# Design review: a minibinder against a Mycolicibacterium cullin

The target is a Mycolicibacterium protein annotated as a cullin, an E3 ubiquitin ligase subunit, and may represent just one domain.

Target sequence: MDALMNARPFSTEDVALLAKRYRGARGLQRLRTALPLVDGGAESPRETWLRLLFVDAGLPYPTTQYVVLDESGRYVRRLDMVWEEFRVGAEYDGEQHLTSRGQYVLDVQVSRVLQRLGWHVIHVIKEDWPTEVVAEARTALLARGWRPRK

Starting binder: HSPELRADINRLRALRVVYSVLAEMGAEFIEEGDPENEEYIEEVRDLMRRAVRFIRRTIRRIRRRLQ

Predicted complex (target, then binder):
């Protein structure tokens, strides 16, 4: 895997700096809309594996690198993949064993906002059994109105 | 079209939008002629170079998926 190709090309600080000076509102909005799709938008091999696991199991194709905004249009989180119609998301979480207290607090706050917005987010780690991951996603989709084709 | 290929195509499209907006910003900062803009012009140029690198890598990945 080409790790440099998965590197983030831009930071939120880069945008904020330019936004303080640049006056073109349309250009700034286009940039803000596009950056989440580019910045961290490269799907990692782990995320590719997870997406294919769901698709191969017969679940609908998810939308990748989905940006969740709150009711005021403020950024909440970029989810690795979602089924937007059903508000089900999934993330491959490779950092679960390295959580600092500060990161833990932020994760809890983000989770509460996502729950308030109606999202069910599945957090997958490498130790999980693939069949149980699929089962959780299937259960969540069915609970939210998805009907498999026969 | 595989989900991987679709994701790369969407990333490429987004990268092109970012590059286009950066080019517009740079042109406007230069046209304004304000010495205070020099810092921003250099930042735009750096971001444009980074965008080109990622565009090239994304195109290479798309080509590999099509082989």

The site is mostly helical, with a hydrophobic surface (target F10, V15, L18, L31, A34, L37 and V38) bordered by target R8, D14, R21, Y22 and R30. The 67-residue binder lays two helices across it. All structures and binding outcomes here are computed, not measured. Mutations always refer to the binder.

## Step 1: V17T+E28Q

In the binder's first helix, V17 rests on target R30 and A34, and E28 on target Y22. The variant is a better predicted binder, and both mutations carry forward. T17 keeps the same partners, while Q28 adds hydrogen bonds to the backbone of target R21 and R23. These may explain the gain, though neither mutation is tested alone.

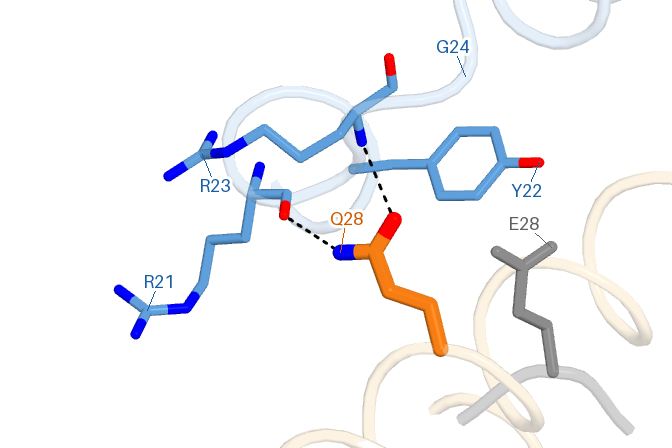
E28Q beside target R21, Y22 and R23, with the old side chain gray, the new one orange and target residues blue. Only one of the repeated predictions is pictured each time, with dashes for its possible hydrogen bonds; only those that persist from model to model count as bonds in the text.

## Step 2: V18F+S20P+Q28L+D46K

V18 sits among target F10, L31, A34, L35 and V38, S20 grazes target R30, Q28 bonds to the target backbone, and D46 has no lasting contact. This is a far poorer predicted binder than the best design so far, with no reliable placement. Proline may disrupt the helix, or phenylalanine may overfill the pocket.

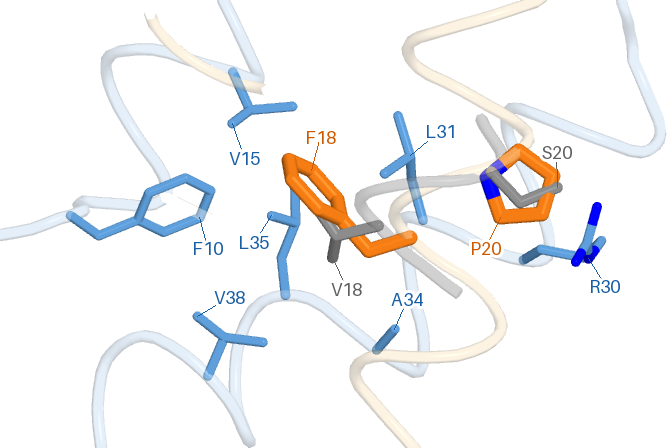
V18F and S20P, overlaid on the earlier pose near target F10, R30 and L31.

## Step 3: L22K

L22, in the first helix, only brushes target V15 and L18. Lysine makes a much poorer predicted binder that cannot be placed with confidence, probably because it brings a charge against hydrophobic surface.

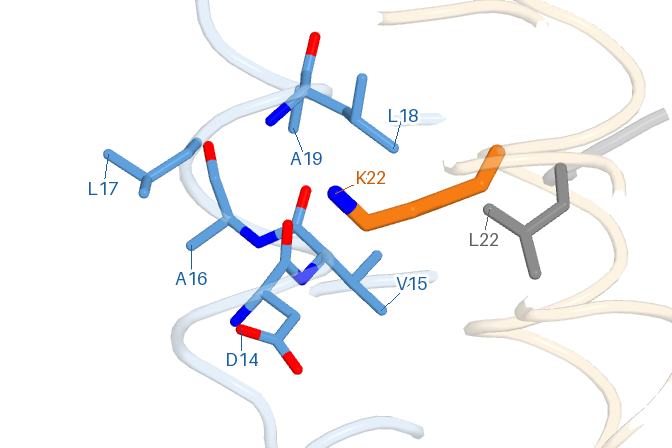
L22K, overlaid on the earlier pose near target V15 and L18.

## Step 4: L47F+R50E

In the second helix, L47 contacts target F10, D14 and V15, while R50 lies on target F10 and forms a salt bridge with target D14. The pair yields a far poorer predicted binder with no dependable pose. Glutamate would likely repel target D14, and phenylalanine may add crowding.

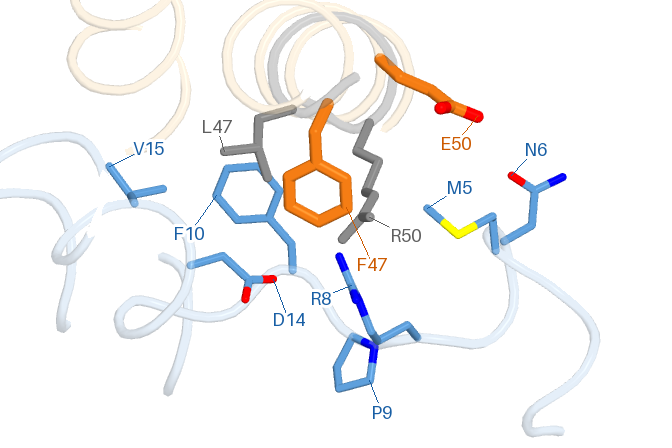
L47F+R50E, overlaid on the earlier pose near target F10 and D14.

## Step 5: R11S+N37E+Y40D+R50Q

R11 skims target L37 and G41, N37 skims target R21, Y40 covers target L18 and R21, and R50 pairs with target D14. The result is a much poorer predicted binder, its position uncertain. Losing both aromatic packing and a salt bridge is a plausible cause.

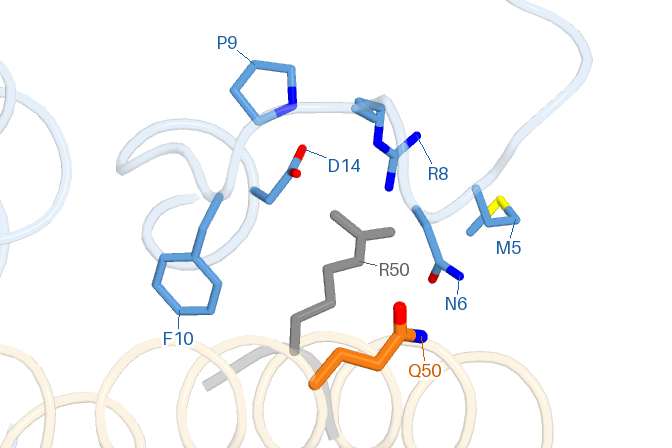
R50Q, overlaid on the earlier pose near target R8, F10 and D14.

## Step 6: A14M

A14, in the first helix, lies against target A34 and L37. With methionine, the design is a far poorer predicted binder and lacks a credible pose. The helices probably approach too closely here for a long side chain.

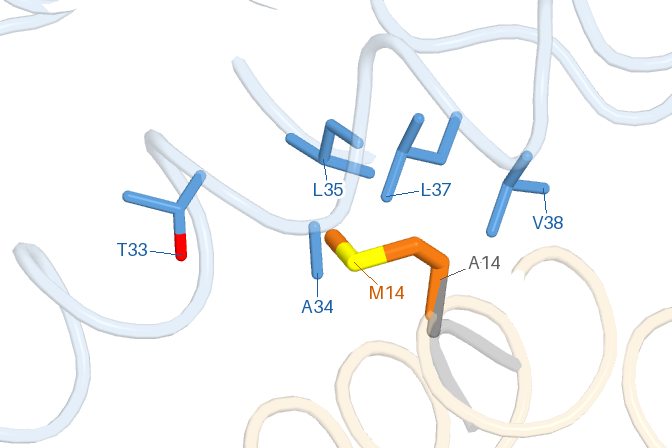
A14M, overlaid on the earlier pose near target A34 and L37.

## Step 7: M25T+Q28E

M25 nestles against target L18, A19 and Y22, and Q28 bonds to the backbone of target R21 and R23. A much poorer predicted binder results, without a trustworthy pose. Threonine likely falls short of methionine's reach, and glutamate cannot donate hydrogen bonds as glutamine does.

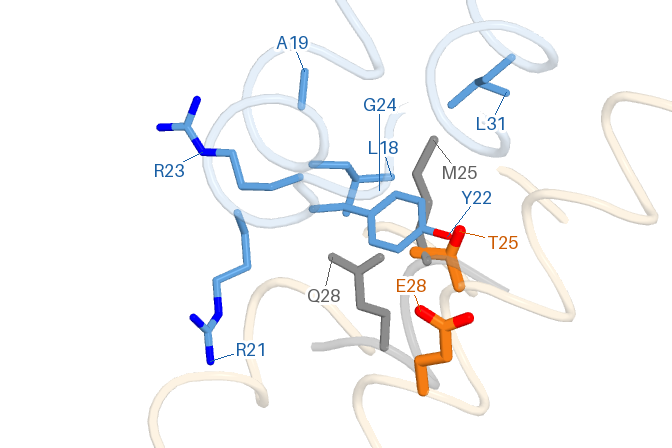
M25T+Q28E near target L18, A19 and Y22.

## Step 8: R53S

R53, in the second helix, makes glancing contact with target N6. The variant is about as good a predicted binder and is not kept. S53 has no steady partner, suggesting that this position contributes little.

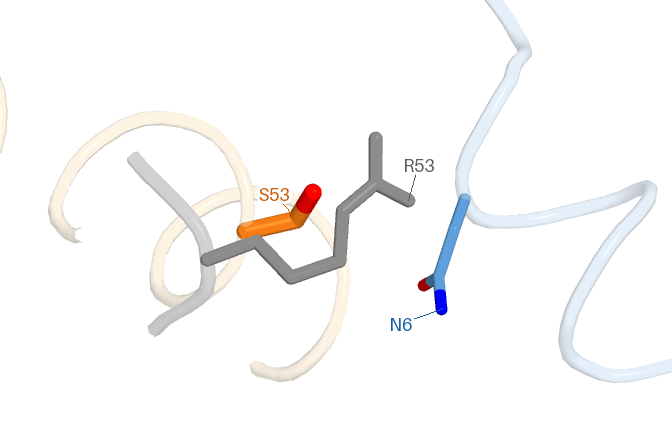
R53S beside target N6.

## Step 9: M25R

M25 fills the space by target L18, A19 and Y22. Arginine gives a far poorer predicted binder with no reliable placement. Length alone apparently does not suffice, as this spot seems to need a nonpolar side chain.

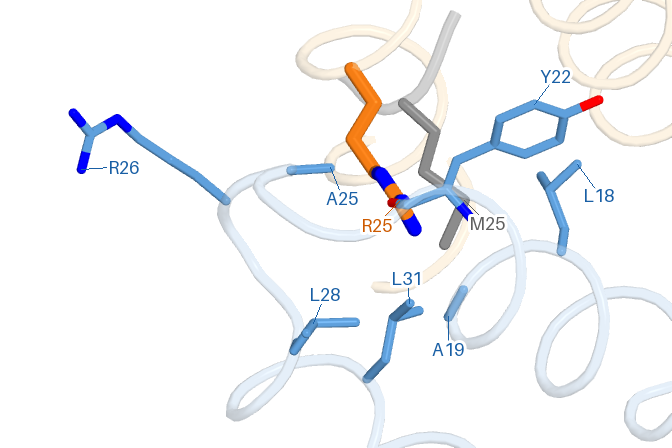
M25R among target L18, A19, Y22 and L31.

## Step 10: Q28R

Q28 touches target Y22 and bonds to the backbone on either side of it. The mutant is a poorer predicted binder. R28 still meets target Y22 but loses the hydrogen bonds, which probably outweighs a regained salt bridge between binder D34 and target R21.

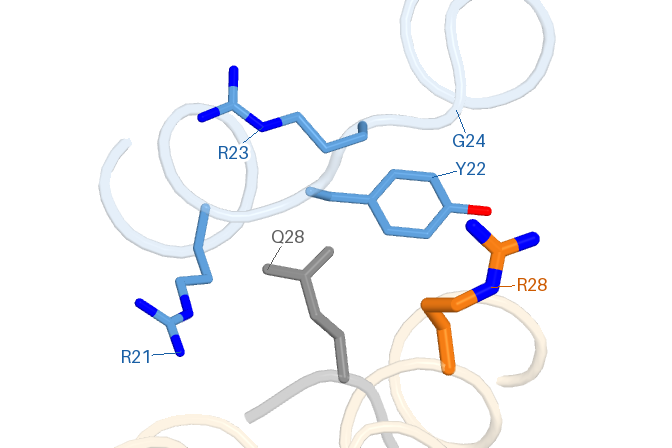
Q28R beside target R21, Y22 and R23.

## Step 11: F29W+A51D

F29, in the first helix, leans on target R21, and A51, in the second, grazes target F10. Together the mutations make a much poorer predicted binder, with no dependable pose. Aspartate beside a hydrophobic ring could be costly, as could tryptophan's bulk; this step cannot separate them.

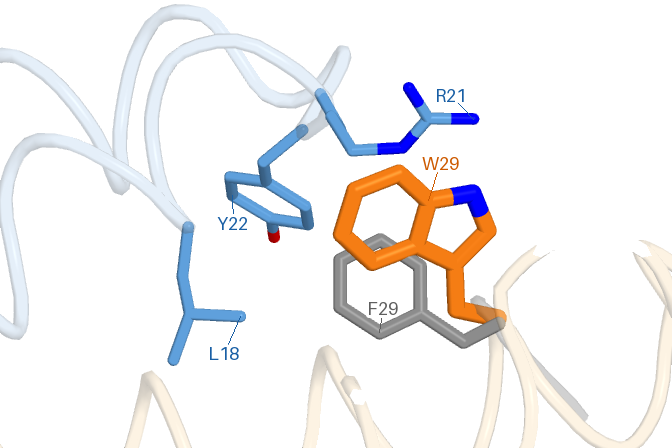
F29W, overlaid on the earlier pose near target L18, R21 and Y22.

## Step 12: R6H+Q28L

R6 has no stable target contact, whereas Q28 bonds to the backbone around target Y22. This variant is a poorer predicted binder. H6 brushes target T63, and L28 retains only the packing on target Y22, again suggesting that the amide matters.

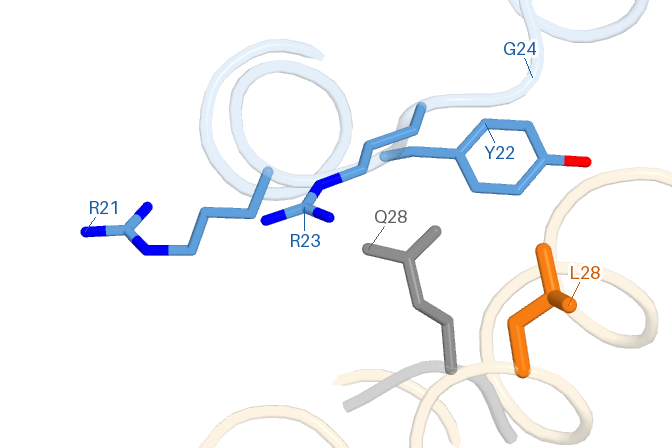
Q28L beside target R21, Y22 and R23.

## Step 13: R6F+N10I+E24V+L47F

R6 lacks a steady partner, N10 skims target L37, E24 bonds to target Y22 and R30, and L47 contacts target F10, D14 and V15. The combination is a far poorer predicted binder of uncertain placement. Possible causes are the lost salt bridge to target R30 and the bulk of L47F, shared with step 4.

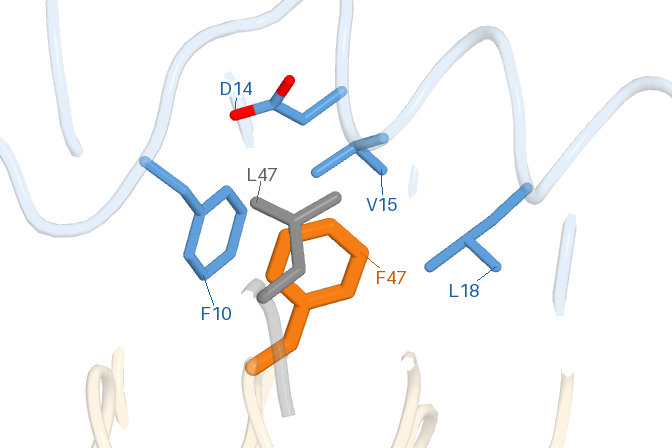
L47F near target F10, D14 and V15.

## Step 14: Q28H

Q28 holds the backbone of target R21 and R23. Histidine leaves the design a poorer predicted binder. H28 rests on target Y22 without those bonds, so polarity apparently needs glutamine's reach and geometry too.

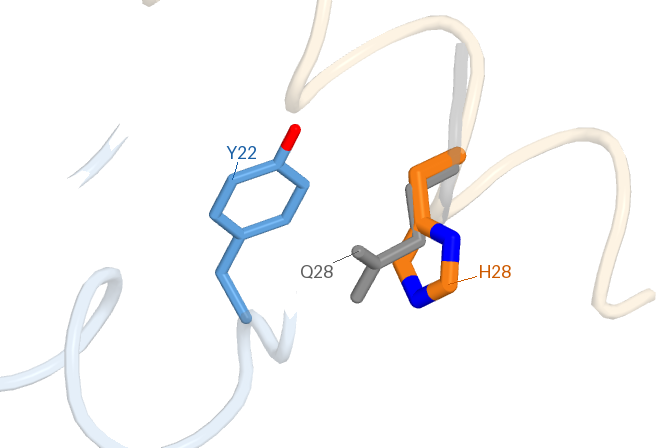
Q28H beside target Y22, with the old binder overlaid on the new pose.

## Step 15: L22Y+R50Y

L22 lightly touches target V15 and L18, and R50 pairs with target D14. The double mutant is a far poorer predicted binder. Binder Y22 packs against target L18 and L31, and Y50 against target P9 and F10. This packing seemingly cannot offset the lost salt bridge and the loss of binder E24's hydrogen bond to target Y22.

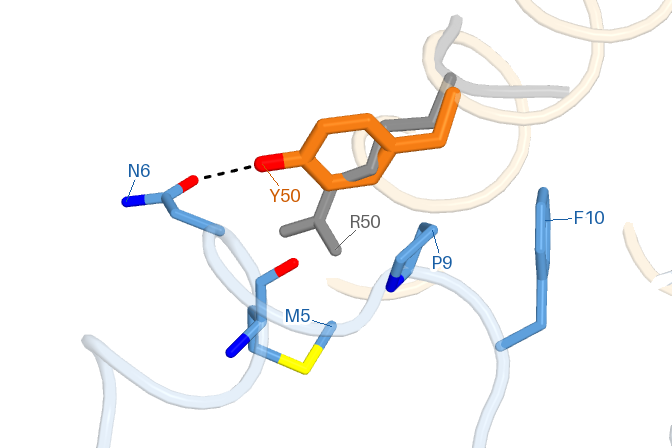
R50Y near target P9 and F10, with the old binder overlaid on the new pose.

## Step 16: R11H+V18A+F29L+F54A

R11 grazes target L37 and G41, V18 occupies the pocket around target L31, F29 meets target R21, and F54 meets target F10. The outcome is a much poorer predicted binder that cannot be reliably placed. Shrinking three hydrophobic side chains probably leaves gaps.

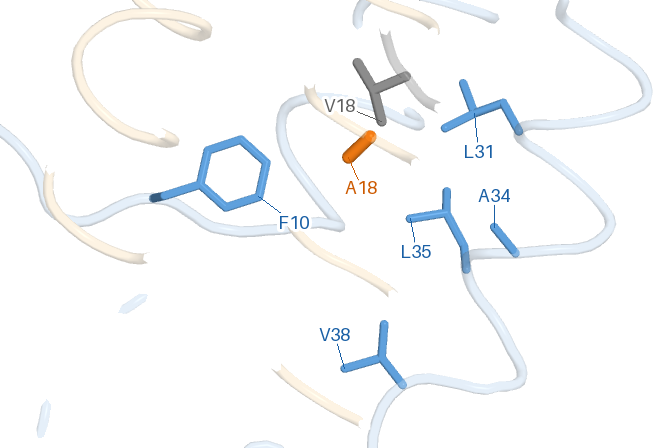
V18A among target F10, L31, A34, L35 and V38.

## Step 17: F29W

F29 rests on target R21. Tryptophan makes a better predicted binder, which becomes the best design so far. W29 spans target L18, R21 and Y22, and this wider coverage likely explains the gain. It also points to A51D as the liability in step 11.

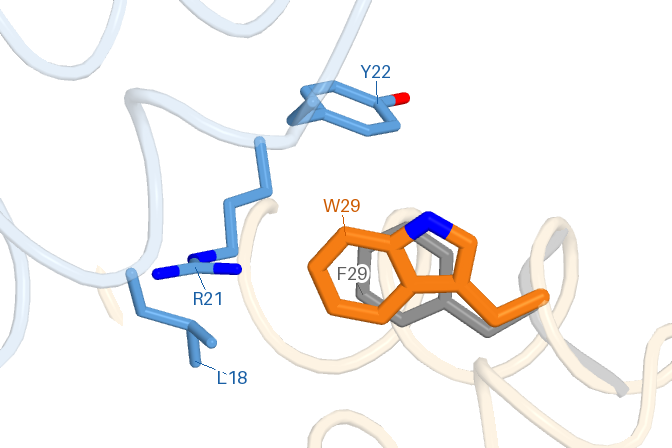
F29W near target L18, R21 and Y22, with the old binder overlaid on the new pose.

## Step 18: A14G+V18I+S20Q+D34A

A14 lies on target A34 and L37, V18 now contacts target V15, L31 and L35, S20 skims target R30, and loop residue D34 has no steady partner. The variant is a better predicted binder, and all four mutations are kept. I18 additionally reaches target F10 and A34, and Q20 hydrogen-bonds to target R30. G14 makes only light contact and binder A34 none that persists. Fuller packing and the new bond may both help, but no mutation is isolated.

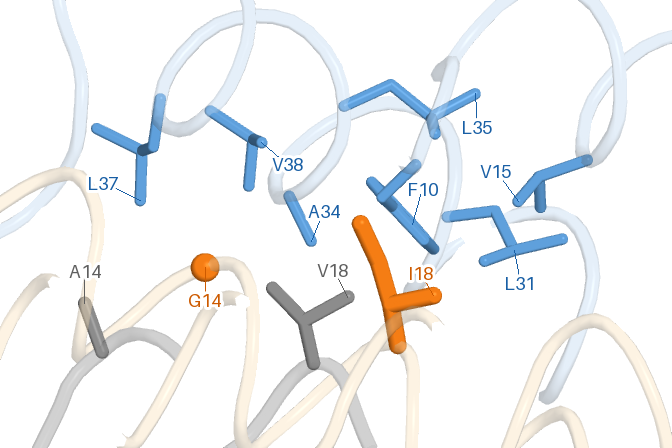
V18I and A14G near target F10, L31, A34 and L37.

## The resulting design

The best design overall carries A14G+T17 in place of the starting alanine and valine, along with V18I+S20Q+E28Q+F29W+D34A, and is a far better predicted binder than the start, with a confidently modelled interface.

Final sequence: HSPELRADINRLRGLRTIYQVLAEMGAQWIEEGAPENEEYIEEVRDLMRRAVRFIRRTIRRIRRRLQ

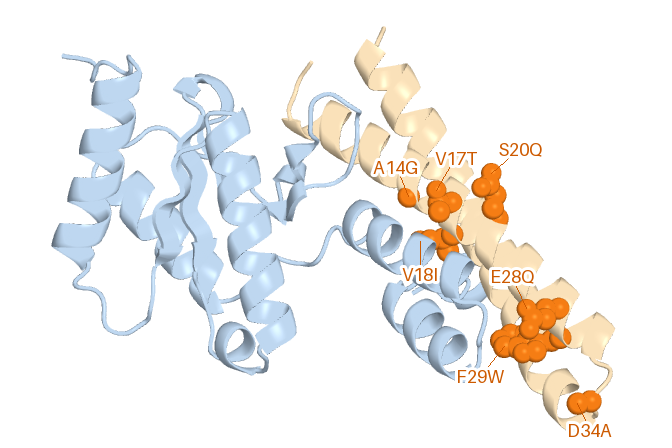
The final complex, with the target pale blue, the binder pale orange and side chains that differ from the start as orange spheres.

## What this target wants

On the binder's first helix, the predictions favor a tiny residue at 14, a branched aliphatic one at 18 for the pocket around target L31, and leucine at 22. Methionine at 25 and tryptophan at 29 cover target L18 and Y22, while Q20 and E24 give target R30 polar partners. Glutamine is preferred at 28, although its backbone hydrogen bonds are absent from the final model and may not be the whole explanation.

On the second helix, the predictions favor keeping Y40 against target L18 and R21, L47 against target V15, A51 and F54 against target F10, and R50 paired with target D14. The evidence for these comes from contacts and combined mutations, so it is less direct.

The predictions disfavor charge at binder positions 22 and 25 and bulk at 14. More tentatively, they argue against aspartate at 51, phenylalanine at 18 or 47, proline within the first helix, and replacing R50.